# Mutating a Small Helical Binder Against RimM

Today's target is the ribosome maturation factor RimM from Bacteroidota, a protein that helps assemble the small ribosomal subunit. The sequence shown may be one domain of it.

Target sequence: METIPKNTCTKIGSIQKPHGINGDLSIRFQEQFYETLEKAGTIFLEIDGLLVPFFIAEEGVRFRTGDSAIVALEWVDSGEQARKLAGLSVYAKNDEIKNSENSLDLRMLEGFLLIDQRKNPIGTIGFIHDFSGNIVLEVNYHGKEIMIPFNEDFLISIDQGSKVLALNLPDGLLTLDDD

The binder is a 65-residue minibinder.

Starting binder sequence: MTFREVAKLLTEFQREVREAAKNGDDDKRPRAIVSAAFRLFFAYLNDGPDPDDEVVEEFEDALNQ

Predicted complex (target, then binder):
Amino acid sequence: METIPKNTCTKIGSIQKPHGINGDLSIRFQEQFYETLEKAGTIFLEIDGLLVPFFIAEEGVRFRTGDSAIVALEWVDSGEQARKLAGLSVYAKNDEIKNSENSLDLRMLEGFLLIDQRKNPIGTIGFIHDFSGNIVLEVNYHGKEIMIPFNEDFLISIDQGSKVLALNLPDGLLTLDDD
Amino acid sequence: MTFREVAKLLTEFQREVREAAKNGDDDKRPRAIVSAAFRLFFAYLNDGPDPDDEVVEEFEDALNQ
Repeated sequence: METIPKNTCTKIGSIQKPHGINGDLSIRFQEQFYETLEKAGTIFLEIDGLLVPFFIAEEGVRFRTGDSAIVALEWVDSGEQARKLAGLSVYAKNDEIKNSENSLDLRMLEGFLLIDQRKNPIGTIGFIHDFSGNIVLEVNYHGKEIMIPFNEDFLISIDQGSKVLALNLPDGLLTLDDD
Repeated sequence: MTFREVAKLLTEFQREVREAAKNGDDDKRPRAIVSAAFRLFFAYLNDGPDPDDEVVEEFEDALNQ
């Protein structure tokens, strides 16, 4: 029998502190692992150089921000148990990271609020068009449907928790709508 | 029994619990072993690497059912 090899897992964050009295845990994690954690059934805690598996309980993961969450773990049922886990490093399996990475379904962006580089709200994203690899967001801006190109060079951030997409929009893109 | 051996058994039997759950099975033996293993794990965290012989014996009894 063997423990989980550390080279098959990646550190994604750490346990911060107990949350409440029923064994829930506050965790902090790198934002790039948000989807991994959202879909995870198991996380691993590092103790004495070993990765110890913990199943995520039915209550699941409740995200507070793009880099923080409350997690319930099976067999961790009291504040005393939760205190013993504070400060431990959290790992996820590389296979689960790959399965959640780069399956960017652009349709997930439907309903997101688009903001610009100055955090000005532009409008809610409706339809997303793919014109032979040219991705265009259909956005309701001041009562008009406008087309905003989506390009990785424009991308500032995607916040799945708040459902906000931030793009660095070229000057003049919206001036046609000022009429 | 060392903490490394407990961690190995936790890994194996939690997988068995997960696989049984996918099939709708309520496998009592793997769940009992995982429960006893977590008691030993938390005893390790409380008392250090030498848990009480009674806790170790309870875990070994669960394995031998």

The structures and the effects on binding are all computed; plausible as they may be, none has been measured.

Now the site. The target offers a greasy strand surface: Ile47, Leu50, Val52, Pro53, Phe54 and Phe55. On one side sits a helix with Glu80, Gln81, Lys84 and Leu85. Around the edges are the loop residues Glu74, Trp75 and Val76, and the chain start, Met1 to Ile4. The binder covers this with two helices. From helix 1, Phe3 reaches Ile47, Leu50 and Val52, while Gln14 hydrogen-bonds to the backbone of Pro53. From helix 2, Phe38, Phe41 and Phe42 supply a row of aromatic rings.

Each mutant is compared with the best design so far, which at the outset is the starting binder. A mutant takes over that role only if it is predicted to bind better.

## F38Y and Y44K

Both mutations are in helix 2 of the binder. Phe38 lies against the target's Phe54 and Trp75. Tyr44 touches the target's Asp48 and hydrogen-bonds to it.

The F38Y, Y44K variant shows reduced predicted binding to the target. The new complex is not modelled with confidence, so there are no new contacts to read. One possible reason is that F38Y puts a polar hydroxyl into a greasy aromatic pocket, but Y44K also removes a hydrogen-bonding partner of Asp48, and the two effects can't be separated. The starting binder remains the reference.

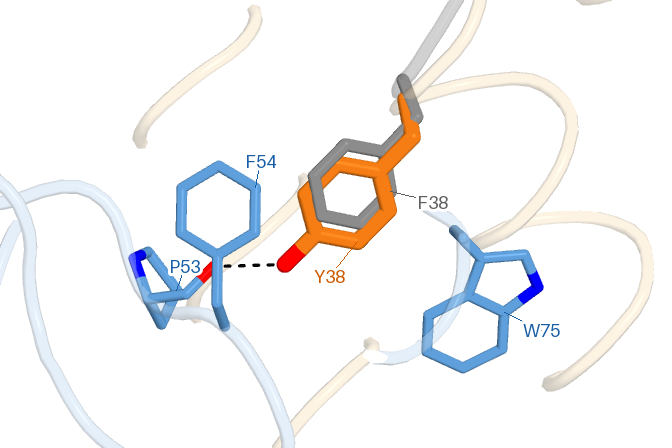
Close-up of F38Y, with the old side chain in gray, the new one in orange, and the target's Pro53, Phe54 and Trp75 in blue. These views use one predicted model apiece and draw its polar contacts as dashes; only those that persist from model to model count as bonds in the text.

## F3W and E12W

We move to helix 1. Phe3 sits on the target's Ile47, Leu50 and Val52, and Glu12 just grazes the target's Met1. Both become tryptophan.

Seemingly, this variant's predicted affinity is far lower than that of the best design so far. Again the modelled complex is too uncertain to give contacts. Bulk is the likely suspect, since two large side chains arrive at once where smaller ones fitted. Neither mutation is kept.

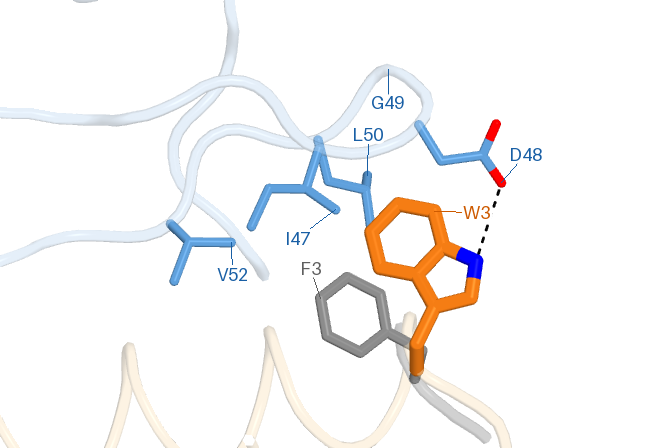
Close-up of F3W, old side chain gray and new one orange, with the target's Ile47, Asp48, Gly49, Leu50 and Val52 in blue.

## R31V and L45Y

Back in helix 2, Arg31 makes only glancing contact with the target's Trp75. Leu45 rests on the target's Ile47 and Lys84.

With R31V and L45Y, the binder is predicted to bind the target much less tightly. No trustworthy placement comes out of the model. Perhaps the larger, more polar tyrosine fits poorly where leucine sat, though the loss of arginine's charge could contribute too. The starting binder stays in place.

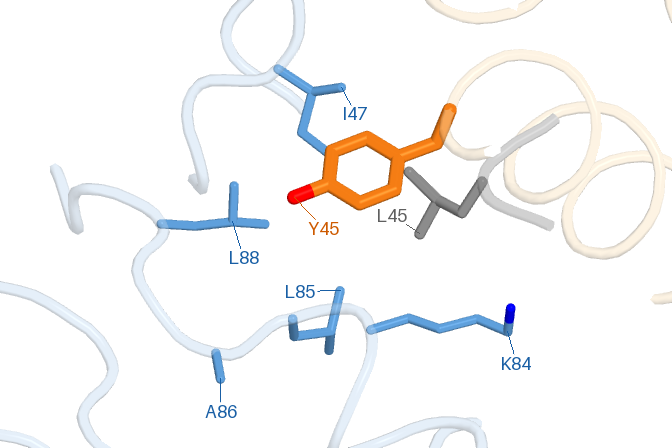
Close-up of L45Y, old side chain gray and new one orange, with the target's Ile47, Lys84, Leu85, Ala86 and Leu88 in blue.

## V17I and S35K

Val17, in helix 1, has no lasting contact with the target. Ser35, in helix 2, touches the target's Trp75.

The V17I, S35K variant is likely, by prediction, to bind the target more avidly than the best design so far. Ile17 now reaches the target's Phe55, and Lys35 keeps hold of Trp75. Elsewhere, Arg31 forms a salt bridge with the target's Glu74, Phe3 touches Asp48, and Phe42 touches Val76. A plausible reason is the extra greasy contact from the longer isoleucine, but the pair is only seen together. Both mutations are carried forward.

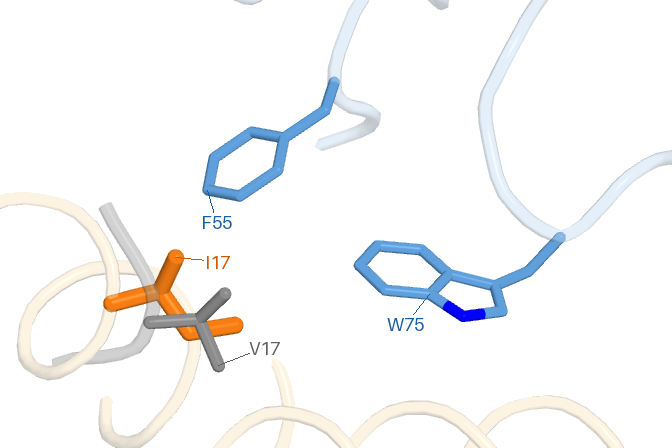
Close-up of V17I, old side chain gray and new one orange, with the target's Phe55 and Trp75 in blue.

## K8R and N46E

Lys8, in helix 1, lies against the target's Met1 and Glu2. Asn46, in helix 2, hydrogen-bonds to the target's Lys84.

Entry for K8R, N46E: relative to the best design so far, predicted binding improves. Arg8 keeps Glu2 but no longer Met1. Glu46 forms a salt bridge with Lys84, although it also sits near the target's Glu80, a like charge. Phe3 loses its touch on Asp48. The new ion pair is a reasonable explanation, with the credit still shared between the two mutations. Both are carried forward.

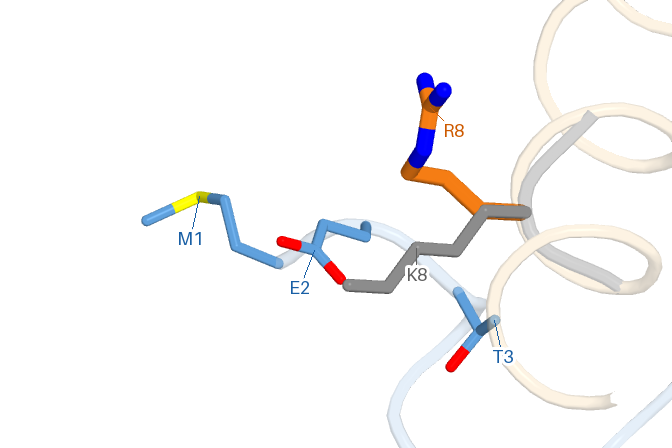
Close-up of K8R, old side chain gray and new one orange, with the target's Met1, Glu2 and Thr3 in blue.

## A7V and R18V

Both positions are in helix 1. Ala7 only brushes the target's Thr3, Leu50 and Val52. Arg18 lies on the target's Phe55 and hydrogen-bonds to Thr42.

The A7V, R18V substitution is predicted to enhance affinity for the target. Val7 now makes firm contact with Thr3, Leu50 and Val52. Val18 stays on Phe55 but gives up the hydrogen bond to Thr42, and Phe3 lets go of Val52. It seems that added greasy surface suits this greasy patch well enough to cover those losses. Val7 and Val18 join the best design so far.

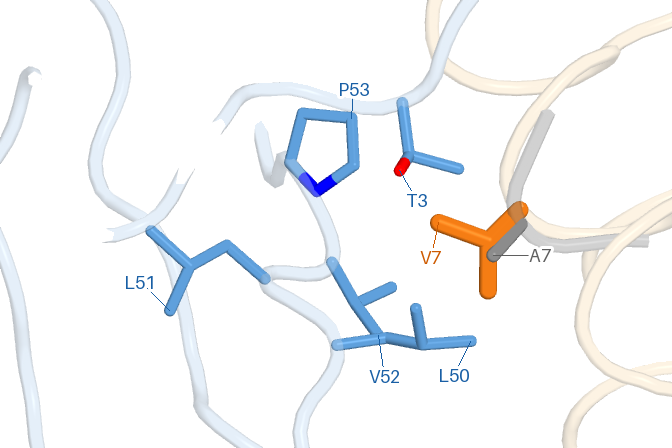
Close-up of A7V, old side chain gray and new one orange, with the target's Thr3, Leu50, Leu51, Val52 and Pro53 in blue.

## F3Y and T11V

Phe3 now contacts the target's Ile47 and Leu50. Thr11, also in helix 1, contacts the target's Ile4.

The F3Y, T11V variant shows reduced predicted binding to the target. Yet the new contacts look respectable: Tyr3 hydrogen-bonds to the backbone of Ile47 and adds Asp48, while Val11 adds Pro53. The one listed loss is Leu45's contact with Ile47. The contacts alone don't explain the result, and the best design so far is unchanged.

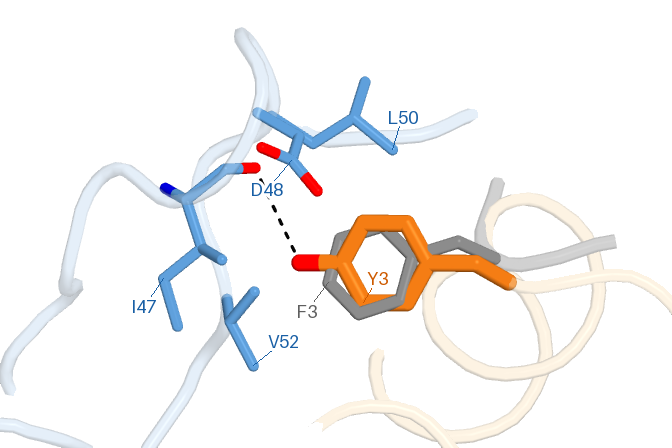
Close-up of F3Y, old side chain gray and new one orange, with the target's Ile47, Asp48, Leu50 and Val52 in blue.

## T2V and R4V

Thr2, in the loop before helix 1, has no steady target contact. Arg4, in helix 1, lies on the target's Leu50.

Seemingly, the predicted affinity of this variant is far lower than that of the best design so far. Val4 still touches Leu50, and Val2 touches nothing steadily. The changes are elsewhere: Gln14 swaps its hydrogen bond to the Pro53 backbone for one to Thr42, Val18 leaves Phe55, and Leu45 leaves Ile47. The helices may have settled differently on the target. Arg4 and Thr2 stay.

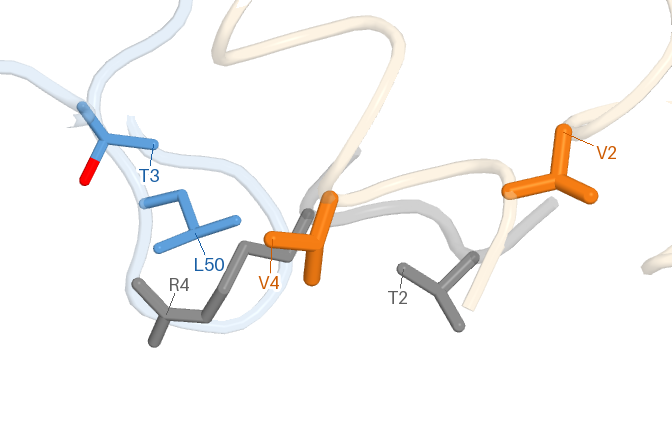
Close-up of R4V and T2V, old side chains gray and new ones orange, with the target's Thr3 and Leu50 in blue.

## R8E and E60I

Arg8 touches the target's Glu2. Glu60, in helix 3, has no steady contact with the target.

With R8E and E60I, the binder is predicted to bind the target about as tightly as before. Glu8 contacts both Met1 and Glu2, and Ile60 remains away from the interface. Reversing the charge beside Glu2 might be expected to hurt, so position 8 may simply matter little. Neither mutation is adopted.

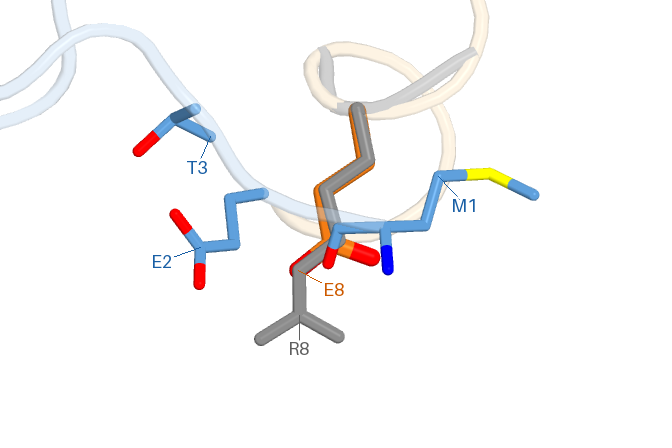
Close-up of R8E in the variant with E60I, old side chain gray and new one orange, with the target's Met1, Glu2 and Thr3 in blue.

## E12A and F38L

Glu12 contacts the target's Met1. Phe38 lies against the target's Phe54 and Trp75.

The E12A, F38L variant is likely, by prediction, to bind the target far less avidly than the best design so far. On paper little is lost: Ala12 keeps Met1, Leu38 keeps Phe54 and Trp75, and Arg31 gains Trp75. Leucine has no aromatic ring to set against those two aromatic residues, which may be the cost, but E12A could share the blame. The best design so far is unchanged.

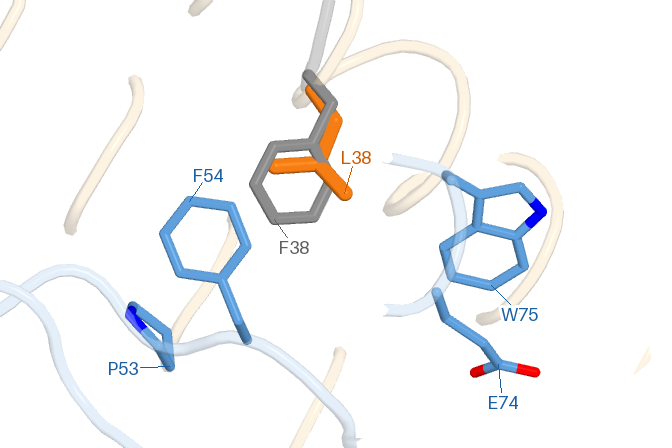
Close-up of F38L, old side chain gray and new one orange, with the target's Pro53, Phe54, Glu74 and Trp75 in blue.

## R8E and K28R

R8E appears again, with a different partner. Arg8 touches the target's Glu2, and Lys28, in helix 2, has no steady target contact.

Entry for R8E, K28R: relative to the best design so far, predicted binding persists essentially unchanged. Glu8 again contacts Met1 and Glu2, Leu9 picks up Met1, and Arg28 stays clear of the target. This fits a tolerant position 8. The best design so far keeps Arg8 and Lys28.

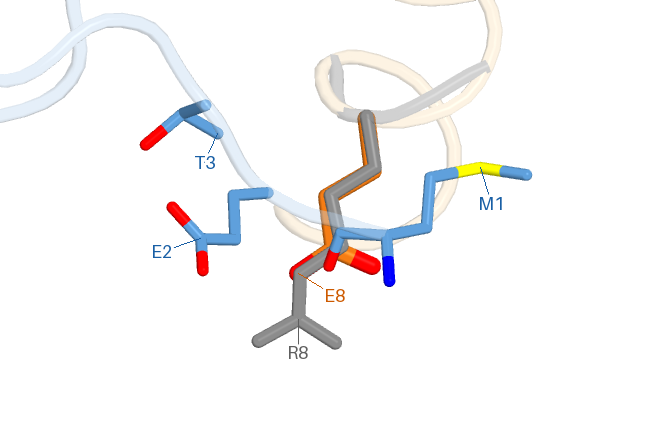
Close-up of R8E in the variant with K28R, old side chain gray and new one orange, with the target's Met1, Glu2 and Thr3 in blue.

## R8A and R15K

Arg8 is on the target's Glu2, as before. Arg15, in helix 1, just skims the target's Met1 and Ile4.

The R8A, R15K substitution is predicted to be roughly neutral with respect to affinity for the target. Ala8 contacts Met1 and Glu2, Leu9 gains Met1, and Lys15 has no steady contact. A small uncharged residue at position 8 seems to do about as well as a charged one. Neither mutation is adopted.

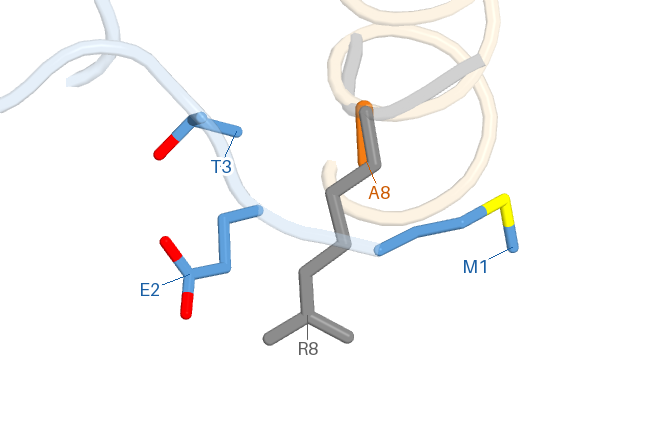
Close-up of R8A, old side chain gray and new one orange, with the target's Met1, Glu2 and Thr3 in blue.

## R4I and F41W

Arg4 lies on the target's Leu50. Phe41, in helix 2, touches four target residues: Ile47, Val52, Phe54 and Leu85.

The R4I, F41W variant shows greatly reduced predicted binding to the target. Ile4 keeps Leu50, but Trp41 holds only Ile47 and Phe54. Gln14 loses its hydrogen bond to the Pro53 backbone, Val18 loses Phe55, and Phe42 loses Leu85. Tryptophan may be too large for phenylalanine's place, with R4I as a possible accomplice. Both are dropped.

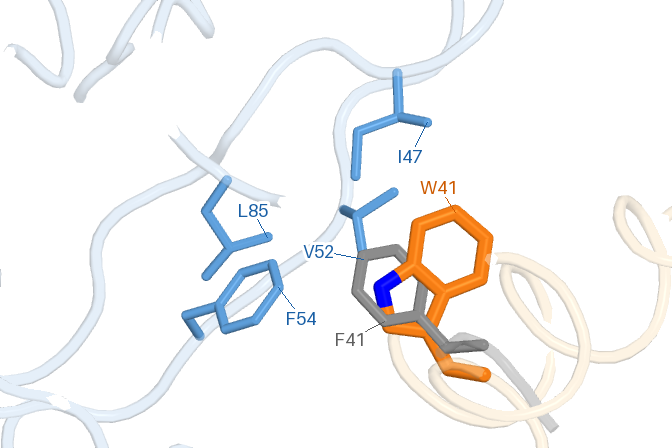
Close-up of F41W, old side chain gray and new one orange, with the target's Ile47, Val52, Phe54 and Leu85 in blue.

## Q14M and I17P

Gln14 hydrogen-bonds to the backbone of the target's Pro53 and contacts Pro53 and Phe55. Ile17 also contacts Phe55. Both are in helix 1.

Seemingly, this variant's predicted affinity is far lower than that of the best design so far. Met14 touches Thr42, Phe44, Pro53 and Phe55, but without the hydrogen bond, and Pro17 still touches Phe55. Proline generally disrupts helices, so I17P is a natural suspect, though not a proven one. The best design so far stands.

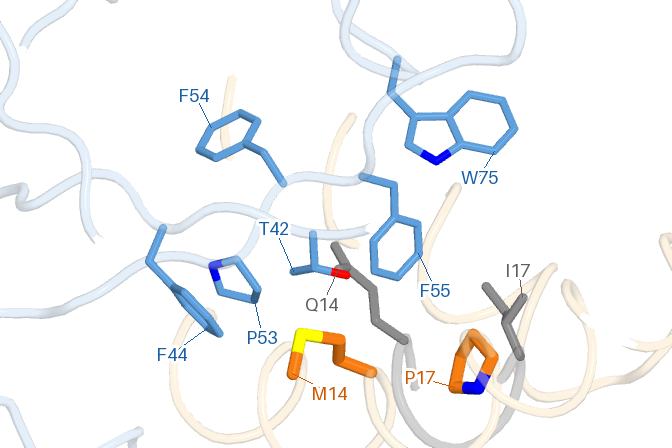
Close-up of Q14M and I17P, old side chains gray and new ones orange, with the target's Thr42, Phe44, Pro53, Phe54, Phe55 and Trp75 in blue.

## R4V and Q14E

R4V returns, now beside Q14E. Arg4 contacts the target's Leu50, and Gln14 has its hydrogen bond to the Pro53 backbone.

With R4V and Q14E, the binder is predicted to bind the target less tightly. Val4 keeps Leu50. Glu14 contacts Thr42, Pro53 and Phe55 and forms a salt bridge with the target's Lys93, but the backbone hydrogen bond is gone. Val34 and Phe38 gain Phe55, while Val18 loses it and Leu45 loses Ile47. The new ion pair apparently doesn't make up for the losses. Arg4 and Gln14 stay.

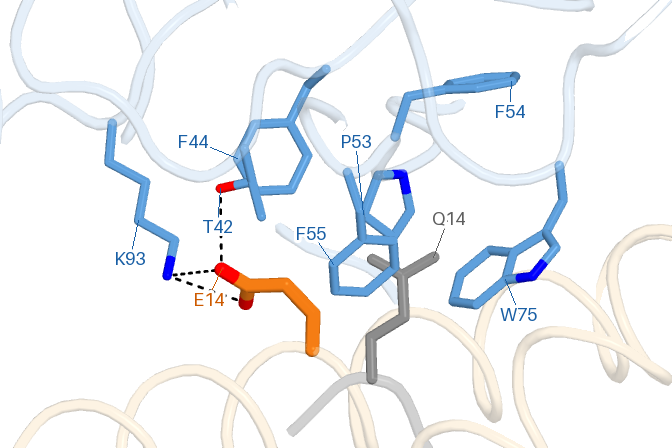
Close-up of Q14E, old side chain gray and new one orange, with the target's Thr42, Phe44, Pro53, Phe54, Phe55, Trp75 and Lys93 in blue.

## F3L and V7W

Phe3 contacts the target's Ile47 and Leu50. Val7, one helical turn along, contacts Thr3, Leu50 and Val52.

The F3L, V7W variant is likely, by prediction, to bind the target far less avidly than the best design so far. The modelled complex is too uncertain to read contacts from. A bulky tryptophan may crowd the spot that valine fills, while F3L removes a ring nearby. Neither is kept.

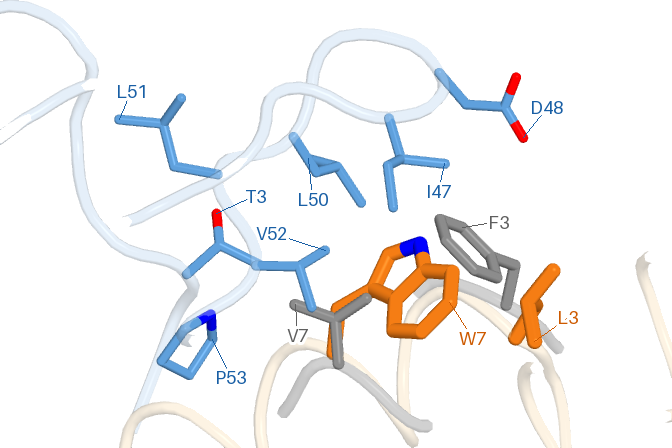
Close-up of V7W and F3L, old side chains gray and new ones orange, with the target's Thr3, Ile47, Asp48, Leu50, Leu51, Val52 and Pro53 in blue.

## F41Y and E46H

Phe41 contacts the target's Ile47, Val52, Phe54 and Leu85. Glu46 contacts Lys84, with Glu80 close by.

Entry for F41Y, E46H: relative to the best design so far, predicted binding deteriorates badly. Tyr41 keeps only Ile47. His46 hydrogen-bonds to Glu80 and still touches Lys84. Phe3 gains Asp48, but Gln14 loses its hydrogen bond to the Pro53 backbone and Leu45 loses Ile47. Tyrosine's polar hydroxyl probably sits badly in this greasy pocket. Neither mutation is adopted.

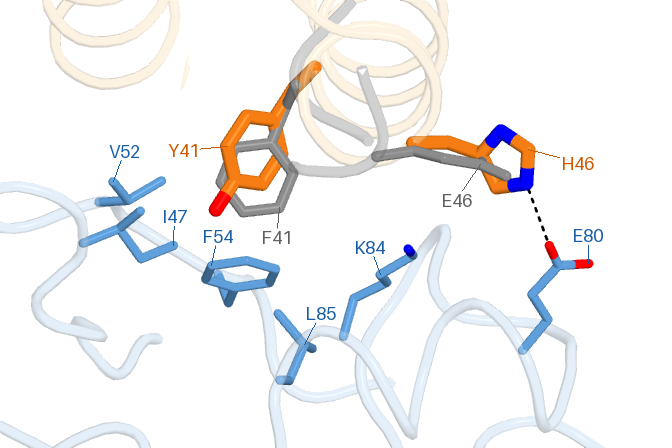
Close-up of F41Y and E46H, old side chains gray and new ones orange, with the target's Ile47, Val52, Phe54, Glu80, Lys84 and Leu85 in blue.

## The Final Design

The overall best is therefore the variant that combines V17I, S35K, K8R, N46E, A7V and R18V. It is predicted to bind far better than the starting binder, and its modelled interface is confident.

Final binder sequence: MTFREVVRLLTEFQREIVEAAKNGDDDKRPRAIVKAAFRLFFAYLEDGPDPDDEVVEEFEDALNQ

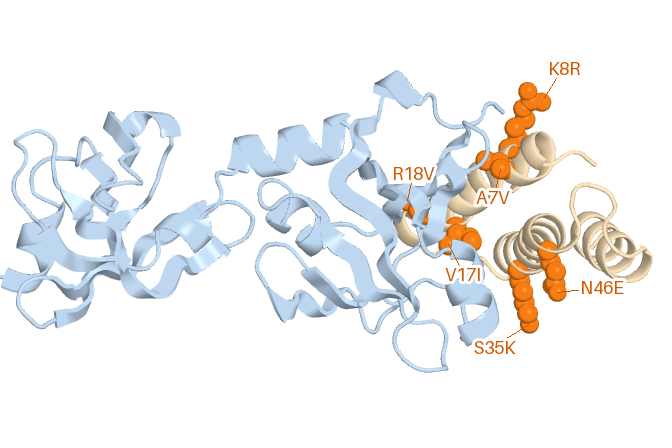
The whole final complex, target pale blue and binder pale orange, with the side chains that differ from the start shown as orange spheres.

## What This Target Wants From a Binder

The predictions favor a greasy, well-fitted core. Phe41 sits at its center, and both tested replacements, tryptophan and tyrosine, come with large predicted losses. Phe38 and Phe3 also look best left as phenylalanine: every replacement tried there goes with a loss. Since each came with a second mutation, these are strong hints, not proofs.

Along helix 1, the predictions favor modest greasy side chains: valine at 7 and 18, isoleucine at 17. They meet Leu50, Val52 and Phe55 on the target. Gln14 seems worth keeping for its hydrogen bond to the Pro53 backbone, as neither methionine nor glutamate makes up for it in the pairs tested. Arg4 is a puzzle. Valine and isoleucine keep its contact with Leu50, yet all three mutants that lose the arginine are predicted to be worse.

Charge helps at the rim. Arg31 can pair with the target's Glu74, and Glu46 lies by Lys84, though with Glu80 close enough to temper the benefit. Position 8 is forgiving: arginine, glutamate and alanine come out about equal.

What should a designer avoid? The predictions warn against tryptophan at positions 3, 7, 12 and 41, against polar groups among the central rings, and against proline within helix 1. In every case a partner mutation was present, so single mutants would be the natural next test.